# Reshaping a minibinder's interface with a prolyl aminopeptidase

The target was a prolyl aminopeptidase from Actinomycetes, possibly a single domain of it, and the binder was a helical miniprotein of 81 residues. All structures and binding outcomes described here were predicted by computation, and none came from an assay.

Target sequence: MTDWNQGIIDEFRATGGTVTNFGRGLVLLHHRGAKSGTERVSPVAAIRESDDAWFVAASKGGAPDNPAWFHNLLAHPDVEIETPDDGTVAVHAVRLEGVERDEAWERFKERSEGFRSYEAKTTRTIPVLRLSRVES

Starting binder sequence: MLKELDKFIWKLADDGSPLAMFLLDQVYKRVKKKGLKNVTPKDLIKMVKEVYESQKAKQKGVDEEEFLKELKKLEEELKKQ

Predicted structure:
Amino acid sequence: MTDWNQGIIDEFRATGGTVTNFGRGLVLLHHRGAKSGTERVSPVAAIRESDDAWFVAASKGGAPDNPAWFHNLLAHPDVEIETPDDGTVAVHAVRLEGVERDEAWERFKERSEGFRSYEAKTTRTIPVLRLSRVES
Amino acid sequence: MLKELDKFIWKLADDGSPLAMFLLDQVYKRVKKKGLKNVTPKDLIKMVKEVYESQKAKQKGVDEEEFLKELKKLEEELKKQ
């Protein structure tokens, strides 16, 4: 399973953010294990909200549980993402609630039939996080 | 049958890997085109193999040994149905 992510990561880095079948729609999320503290890099579908913010959705293909990176971001919200247009960006992660979450989630569903399918498979409310740029 | 397919993909997809989700979406498209009622377990296994092969030629990062191992488990699970 790590091999699945590593191929995407390698292509992302070699091309400056363009990945076969995903175009420029991914970011590489750097996250730290909530318990272990081990750093990981995971490719994640992302929507650029603005010059200073991205959305990511913890859909995990409609599985009944959230992905580990979601829990890691809640525990350690100050991370970096590698982006197609802006390179590596320091961000602060915040879980969206209510209307903000619903509106962001609609943007994912508009992007791909897959996200509509994932919603239909699960009873959990799929979390959406906003990753806001932290400029220095 | 689709529940077993979902579980197969979720096991392959550590943390919801985009590639694994793409494969799942492609198999669902084939099922929808044929009509779920017309899809046998044998048909489903064939569709999974075809989607995998089409991506193996185009993309890096798919562990074939692990894929085939999990595919055999899916096939066995569908026989219980």

The site took in the target's N-terminal segment around Trp4, a loop bearing Asn21 and Phe22, the stretch from Ser59 to Trp69, and a helix carrying Tyr118 and Lys121. The binder's second helix lay across this site, with its other helices and loops supplying further contacts. Each candidate was made from, and compared with, the best design so far, called the parent.

## 1. Asp15Met and Asp25Tyr

With Asp15Met and Asp25Tyr, the modelled complex seemed far more loosely bound. In the parent, loop residue Asp15 hydrogen-bonded to the backbone of target Ala68 and Trp69, while Asp25 in helix 2 bonded to target Tyr118. The candidate could not be placed reliably on the target. Losing these compact hydrogen-bond acceptors was a plausible cause, though their effects could not be separated. The starting design remained the parent.

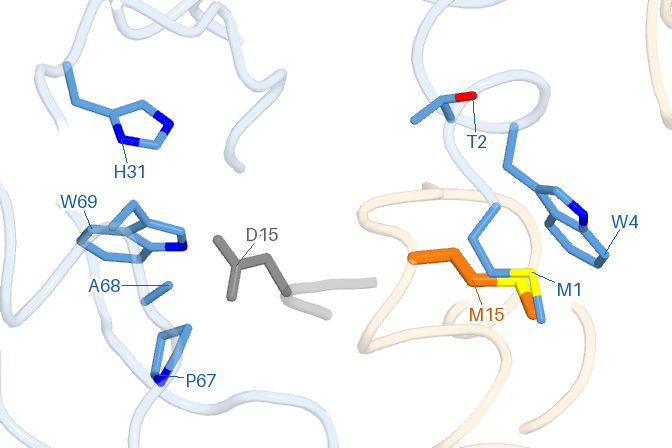
Asp15Met near target Ala68 and Trp69, with the candidate laid onto the parent's pose, the old side chain gray, the new one orange and target residues blue. These views use one predicted model apiece and draw its polar contacts as dashes; the text counts only contacts that most of the models share.

## 2. Asp14Glu and Leu19Ala

Predicted binding with Asp14Glu and Leu19Ala stayed about where it was. Binder position 14 gave up its contact with target Met1 and only grazed target Lys60. In helix 2, Ala19 still rested against target Trp4, as leucine had, suggesting that a small nonpolar group could serve there. Neither substitution was kept.

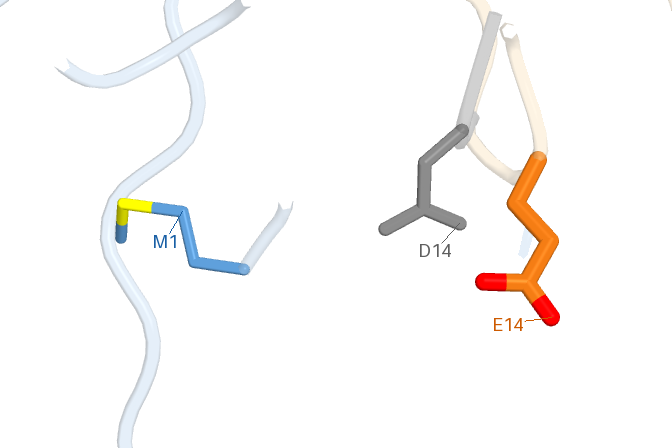
Asp14Glu beside target Met1.

## 3. Phe22His

Phe22His, in the binder's second helix, had a roughly neutral influence on predicted binding. Histidine preserved the ring's contacts with target Asn21 and Phe22 and added a hydrogen bond to that asparagine. Elsewhere, binder Asp14 gained a salt bridge to target Arg40, while binder Gln55 lost its bond to target Asn21. Gains and losses apparently cancelled, and the parent stood.

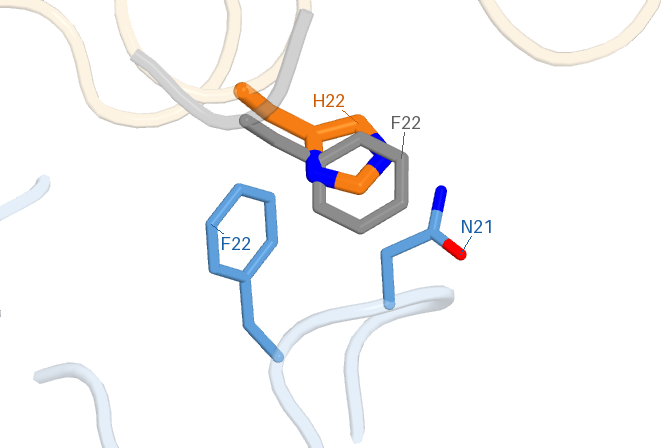
Binder Phe22His with target Asn21 and Phe22.

## 4. Asp15Met, Met21Ile and Phe22Asn

The candidate carrying Asp15Met, Met21Ile and Phe22Asn showed a large loss in predicted affinity and was dropped. No dependable binding mode emerged. Besides removing the Asp15 carboxylate, it altered the face of helix 2, where Met21 had lain against target Gly61 and Tyr118, and Phe22 against target Asn21 and Phe22. Asp15Met had now appeared in two large losses, though never alone.

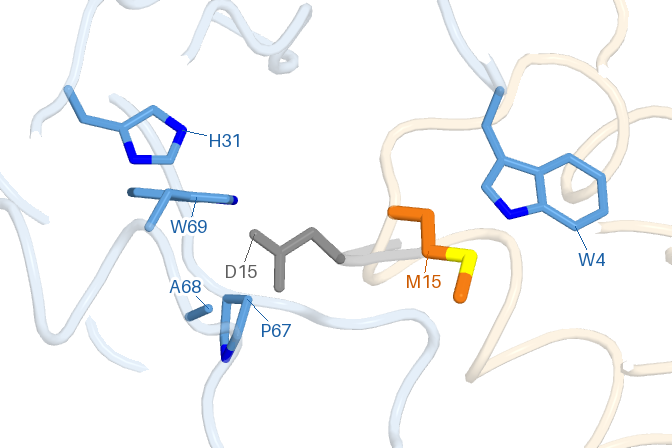
Asp15Met near target Pro67, Ala68 and Trp69.

## 5. Gly16Ser

With Gly16Ser, the modelled complex seemed more tightly bound. Glycine, in the loop before helix 2, had merely brushed target Lys60. Serine hydrogen-bonded through its side chain to the backbone of target Pro43, and through its own backbone to target Asn5. Farther away, binder Gly61 formed a backbone bond with target Asp3. These links probably outweighed the contacts lost, including binder Ser17's bond to target Asn5. This candidate became the parent.

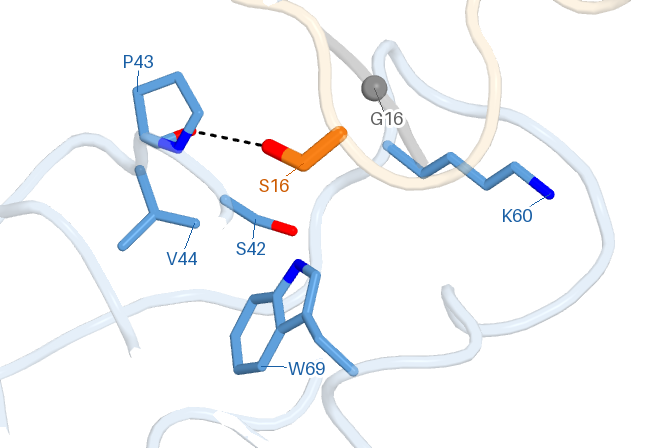
Gly16Ser among target Pro43, Lys60 and Trp69.

## 6. Leu19Trp, Val62Asn and Glu66Asn

Under Leu19Trp, Val62Asn and Glu66Asn, predicted binding went down. The larger Trp19 reached target Ile8 as well as Trp4, but binder Leu23 lost its contact with Trp4. Binder position 62 traded nonpolar contact with that tryptophan for a backbone hydrogen bond to target Asp3, and Asn66 had no lasting partner. A disturbed fit around target Trp4 may have been the cost. The parent was retained.

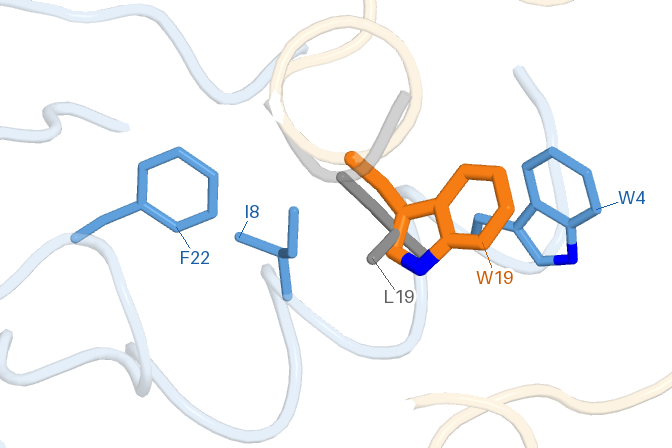
Leu19Trp with target Trp4, Ile8 and Phe22.

## 7. Leu19Ser, Tyr28Phe and Asp63Gly

Together, Leu19Ser, Tyr28Phe and Asp63Gly strongly disfavored predicted binding, and none was kept. The binder's placement became uncertain. Serine put a polar group where leucine had met target Trp4, phenylalanine removed a hydroxyl near target Lys121, and glycine may have loosened the loop before helix 4. Any of these could have contributed.

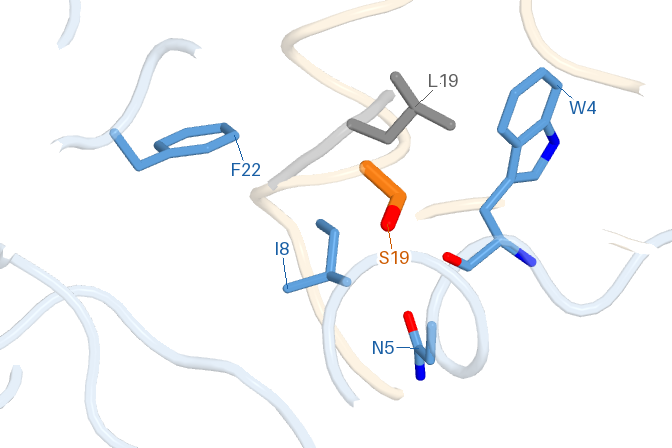
Leu19Ser near target Trp4, Asn5, Ile8 and Phe22.

## 8. Ala13Glu

Assessed against the target, Ala13Glu gave a loss in predicted affinity. Alanine in helix 1 had no steady partner, whereas glutamate formed a salt bridge with target Arg40. However, binder Lys60 lost its salt bridge to target Asp10, and binder Gly61 its backbone bond to target Asp3. An attractive local charge pair thus seemed to come at the expense of a distant loop, and the parent stayed.

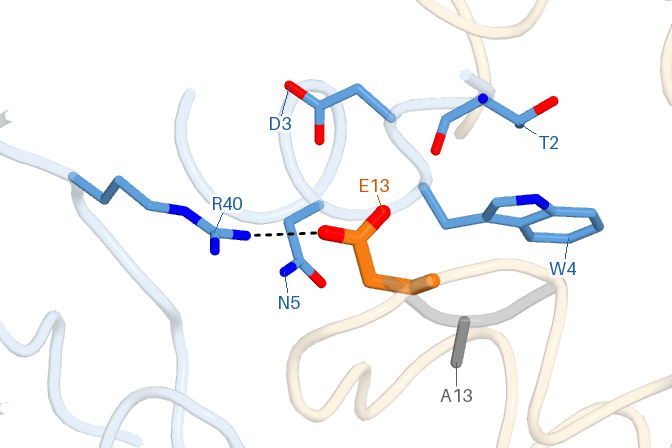
Ala13Glu with target Trp4 and Arg40.

## 9. Ser17Thr

With Ser17Thr, the computed complex seemed much more loosely bound. Serine, at the start of helix 2, had only skimmed target Trp4 and Asn5, and the candidate had no trustworthy bound arrangement. Those light contacts did not explain so large an effect from an added methyl group. The parent was unchanged.

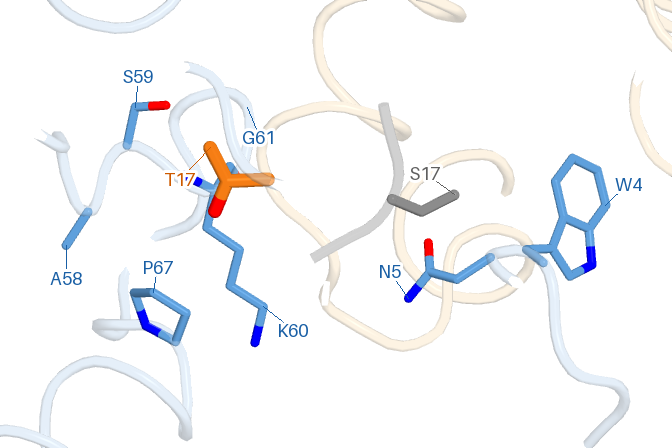
Ser17Thr laid onto the parent's pose, near target Trp4, Asn5 and Lys60.

## 10. Trp10Thr, Asp14Gln and Asp25His

Predicted binding with Trp10Thr, Asp14Gln and Asp25His fell steeply, and the candidate was discarded. Its position on the target was unresolved. In the parent, Trp10 of helix 1 covered the target loop from Gly61 to Pro64 and hydrogen-bonded to its backbone. Threonine could hardly span that surface, but binder Asp25, the partner of target Tyr118, was also replaced, so the cause remained ambiguous.

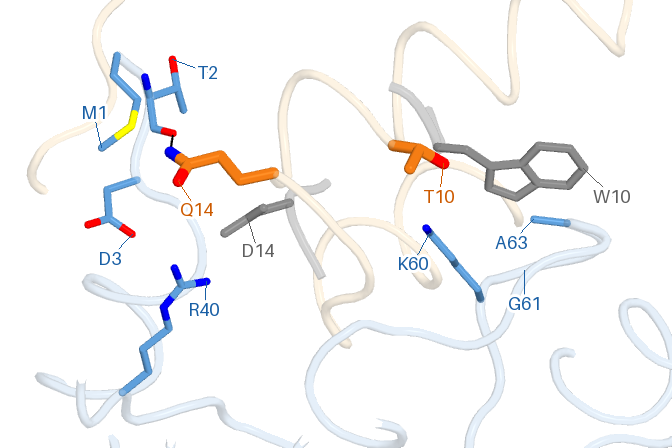
Trp10Thr and Asp14Gln with target Arg40, Lys60, Gly61 and Ala63.

## 11. Trp10Asp, Ser17Tyr and Lys58Leu

Trp10Asp, Ser17Tyr and Lys58Leu weighed heavily against predicted binding. No convincing complex formed in the model. The binder lost its Trp10 ring and took on bulk at position 17. Leucine also could not reproduce the salt bridge to target Glu11 or the bond to the target Thr20 backbone that Lys58 had made from helix 3. No single cause could be picked out, and the parent stood.

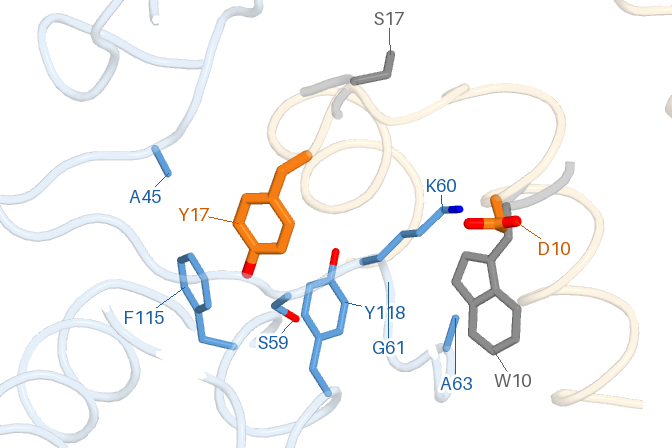
Trp10Asp and Ser17Tyr near target Ser59, Lys60, Gly61 and Tyr118.

## 12. Asp14Trp and Leu24Tyr

The pair Asp14Trp and Leu24Tyr brought a large loss in computed affinity and was set aside. Both original residues made only glancing contact, Asp14 with target Lys60 and Leu24 with target Gly61 and Lys121. Large aromatic rings may not have fitted at these margins, but without a reliable structure for the candidate this remained a guess.

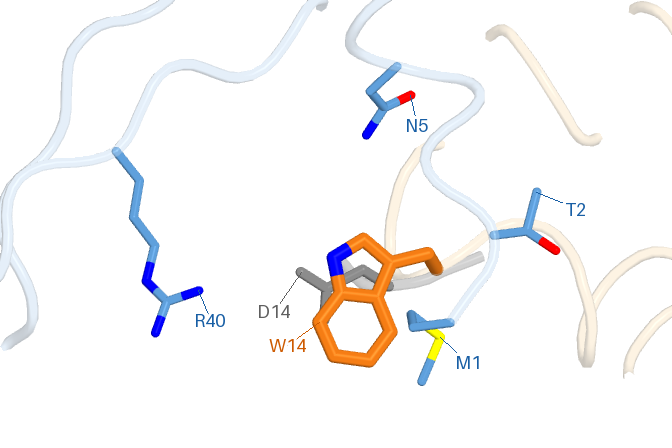
Asp14Trp near target Met1, Thr2, Asn5 and Arg40.

## 13. Lys60Pro

With Lys60Pro in the binder, the modelled complex seemed about as tightly bound as before. This loop position lost its salt bridge to target Asp10, and proline only brushed target Gly7. Binder Leu12 and Ala13 made new contacts with target Trp4, while binder Trp10 let go of target Gly61. The salt bridge therefore looked dispensable, although the candidate did not replace the parent.

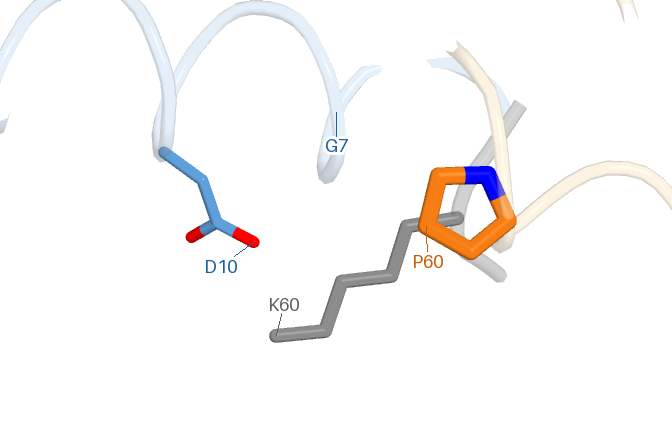
Binder Lys60Pro beside target Gly7 and Asp10.

## 14. Asp63Gln

With Asp63Gln, expected binding went down. Neither side chain engaged the target much: aspartate grazed target Thr2, and glutamine target Trp4. Within the same binder loop, however, Lys60 parted from target Asp10 and Gly61 from target Asp3. Since candidate 13 had tolerated losing the salt bridge, the backbone bond to Asp3 was the likelier cost. The substitution was not kept.

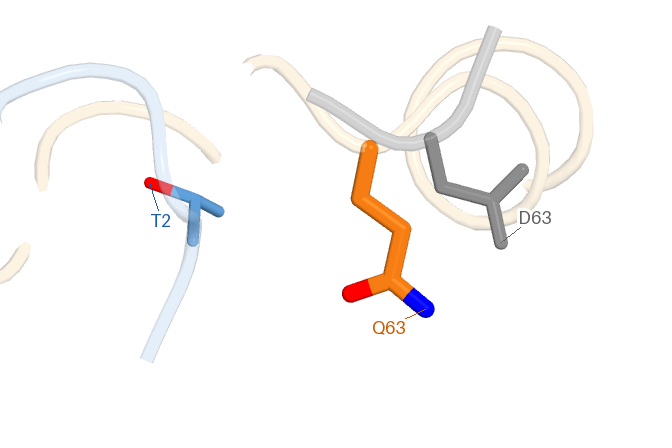
Asp63Gln beside target Thr2.

## 15. Leu24Val, Asp25His and Asp63His

Leu24Val, Asp25His and Asp63His greatly disfavored binding in the prediction. Neither Val24 nor His25 held a steady contact, so helix 2 lost its hydrogen bond to target Tyr118. His63 leaned on target Asp3, but binder Gly61 no longer bonded to that residue, and binder Lys58 and Lys60 also shed contacts. Separate parts of the interface appeared to suffer at once, and the parent remained.

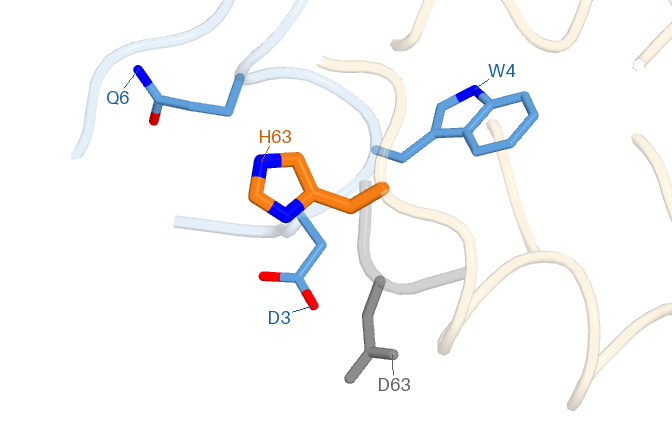
Asp63His near target Asp3, Trp4 and Gln6, with the parent laid onto the candidate's pose.

## 16. Met21Glu and Lys60Pro

The candidate with Met21Glu and Lys60Pro showed a gain in predicted affinity. Methionine in helix 2 had simply rested against target Gly61 and Tyr118. Glutamate kept those contacts and hydrogen-bonded to target Ser59 and the backbone of target Lys60 and Gly61, whose hydroxyl and amide groups probably suited a carboxylate. Binder Asp15 also gained a salt bridge to target Lys60.

Binder Pro60 again gave up the bridge to target Asp10. Because that substitution alone had been neutral in the same parent, Glu21 was the likely source of the gain. Both were carried forward.

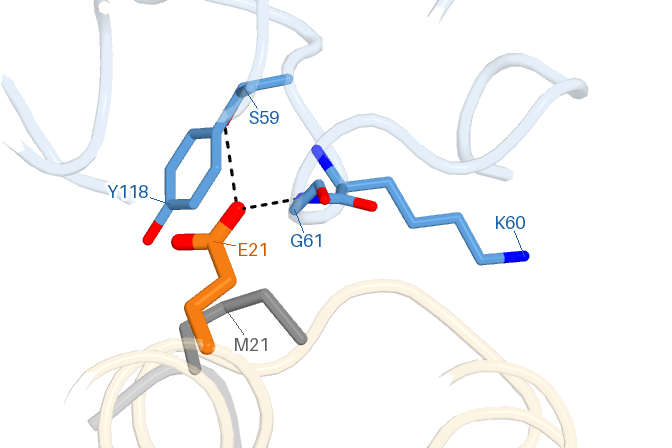
Met21Glu with target Ser59, Lys60, Gly61 and Tyr118.

## 17. Asp14Glu, Ser16Gln and Ser17Thr

With Asp14Glu, Ser16Gln and Ser17Thr, the modelled complex seemed more tightly bound. In this parent, Ser16 made only faint contacts. The longer Gln16 lay along target Asp3, Trp4 and Asn5 and hydrogen-bonded to the Trp4 backbone. Thr17 exchanged serine's bond to target Asn5 for contact with target Lys60, which Glu14, like the aspartate before it, hardly reached.

Gln16 offered the most visible explanation, but it was not tested alone. Ser17Thr had been very damaging in candidate 9, so its effect apparently depended on its neighbors. All three entered the new parent.

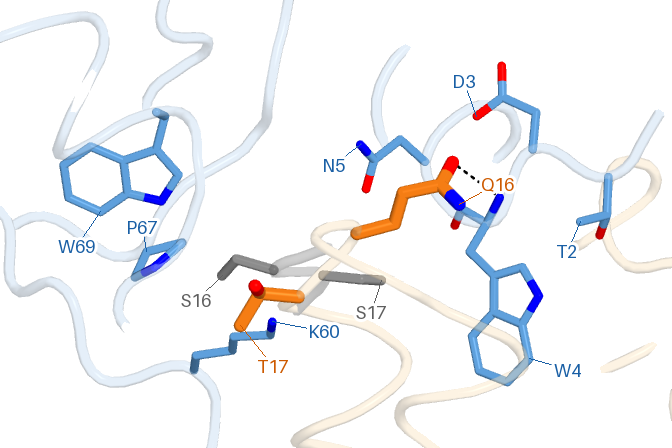
Ser16Gln and Ser17Thr with target Asp3, Trp4, Asn5 and Lys60.

## 18. Asp6Tyr, Ala13Met and Asp63Leu

Predicted binding with Asp6Tyr, Ala13Met and Asp63Leu dropped sharply. In helix 1, Tyr6 touched target Lys121 but lacked aspartate's salt bridge, and Met13 met target Lys60 and Gly61 where alanine had met target Trp4. Leu63 settled against target Asp3. Binder Trp10 shifted its contacts, and binder Asp15 lost its bond to the target Ala68 backbone. The added nonpolar contact seemingly could not repay the lost polar links, and the parent was kept.

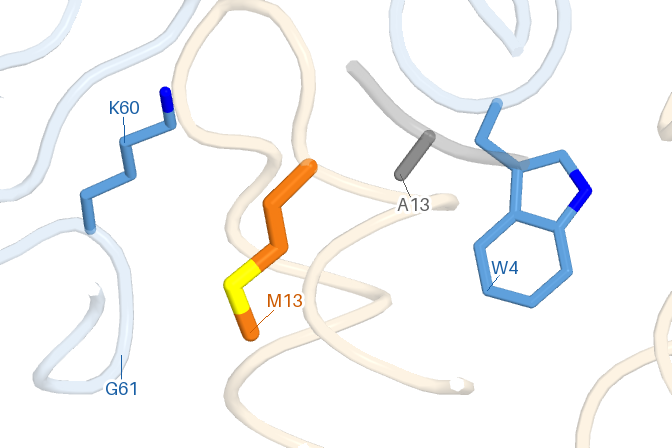
Ala13Met with target Trp4, Lys60 and Gly61.

## The resulting design and what the target favored

Candidate 17 was the best overall, with far better predicted binding than the start and a confidently modelled interface. It differed from the start by Asp14Glu, Gly16Gln, Ser17Thr, Met21Glu and Lys60Pro.

Final binder sequence: MLKELDKFIWKLAEDQTPLAEFLLDQVYKRVKKKGLKNVTPKDLIKMVKEVYESQKAKQPGVDEEEFLKELKKLEEELKKQ

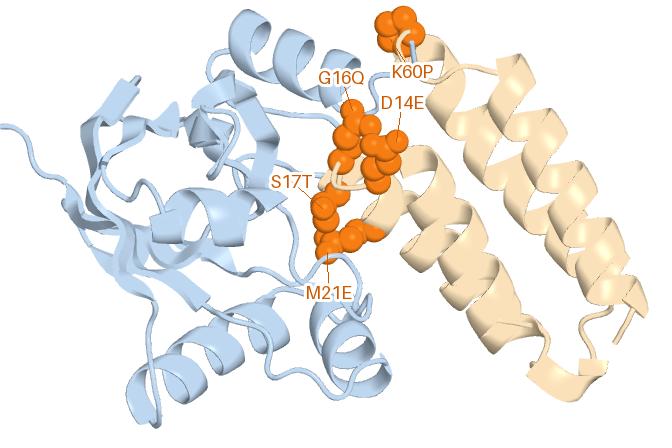
The whole final complex, with the target pale blue, the binder pale orange and the side chains that differ from the start as orange spheres.

The predictions favored a nonpolar cradle for target Trp4, built from binder Leu12, Ala13, Leu19, Ala20, Leu23, Val62 and Phe67. They also favored a broad ring at binder position 10 over the target loop around Gly61, and accepted either phenylalanine or histidine at position 22 beside target Asn21.

Around this core, they favored polar groups that reached the target's backbone: Glu21 at target Lys60 and Gly61, Asp15 at target Ala68, serine or glutamine at position 16, and the binder's Gly61 backbone at target Asp3. Binder Asp25, Asp6 and Lys58 completed the interface with target Tyr118, Lys121 and Glu11, respectively.

The predictions disfavored replacing binder Trp10, Asp15 or Asp25, or putting serine or tryptophan at position 19, although that evidence came only from combined substitutions. Every candidate that enlarged binder Ala13 or changed Asp63 also fared worse. On this target, the changes to avoid were generally those that bought a new contact at the price of an existing backbone hydrogen bond or the fit around Trp4.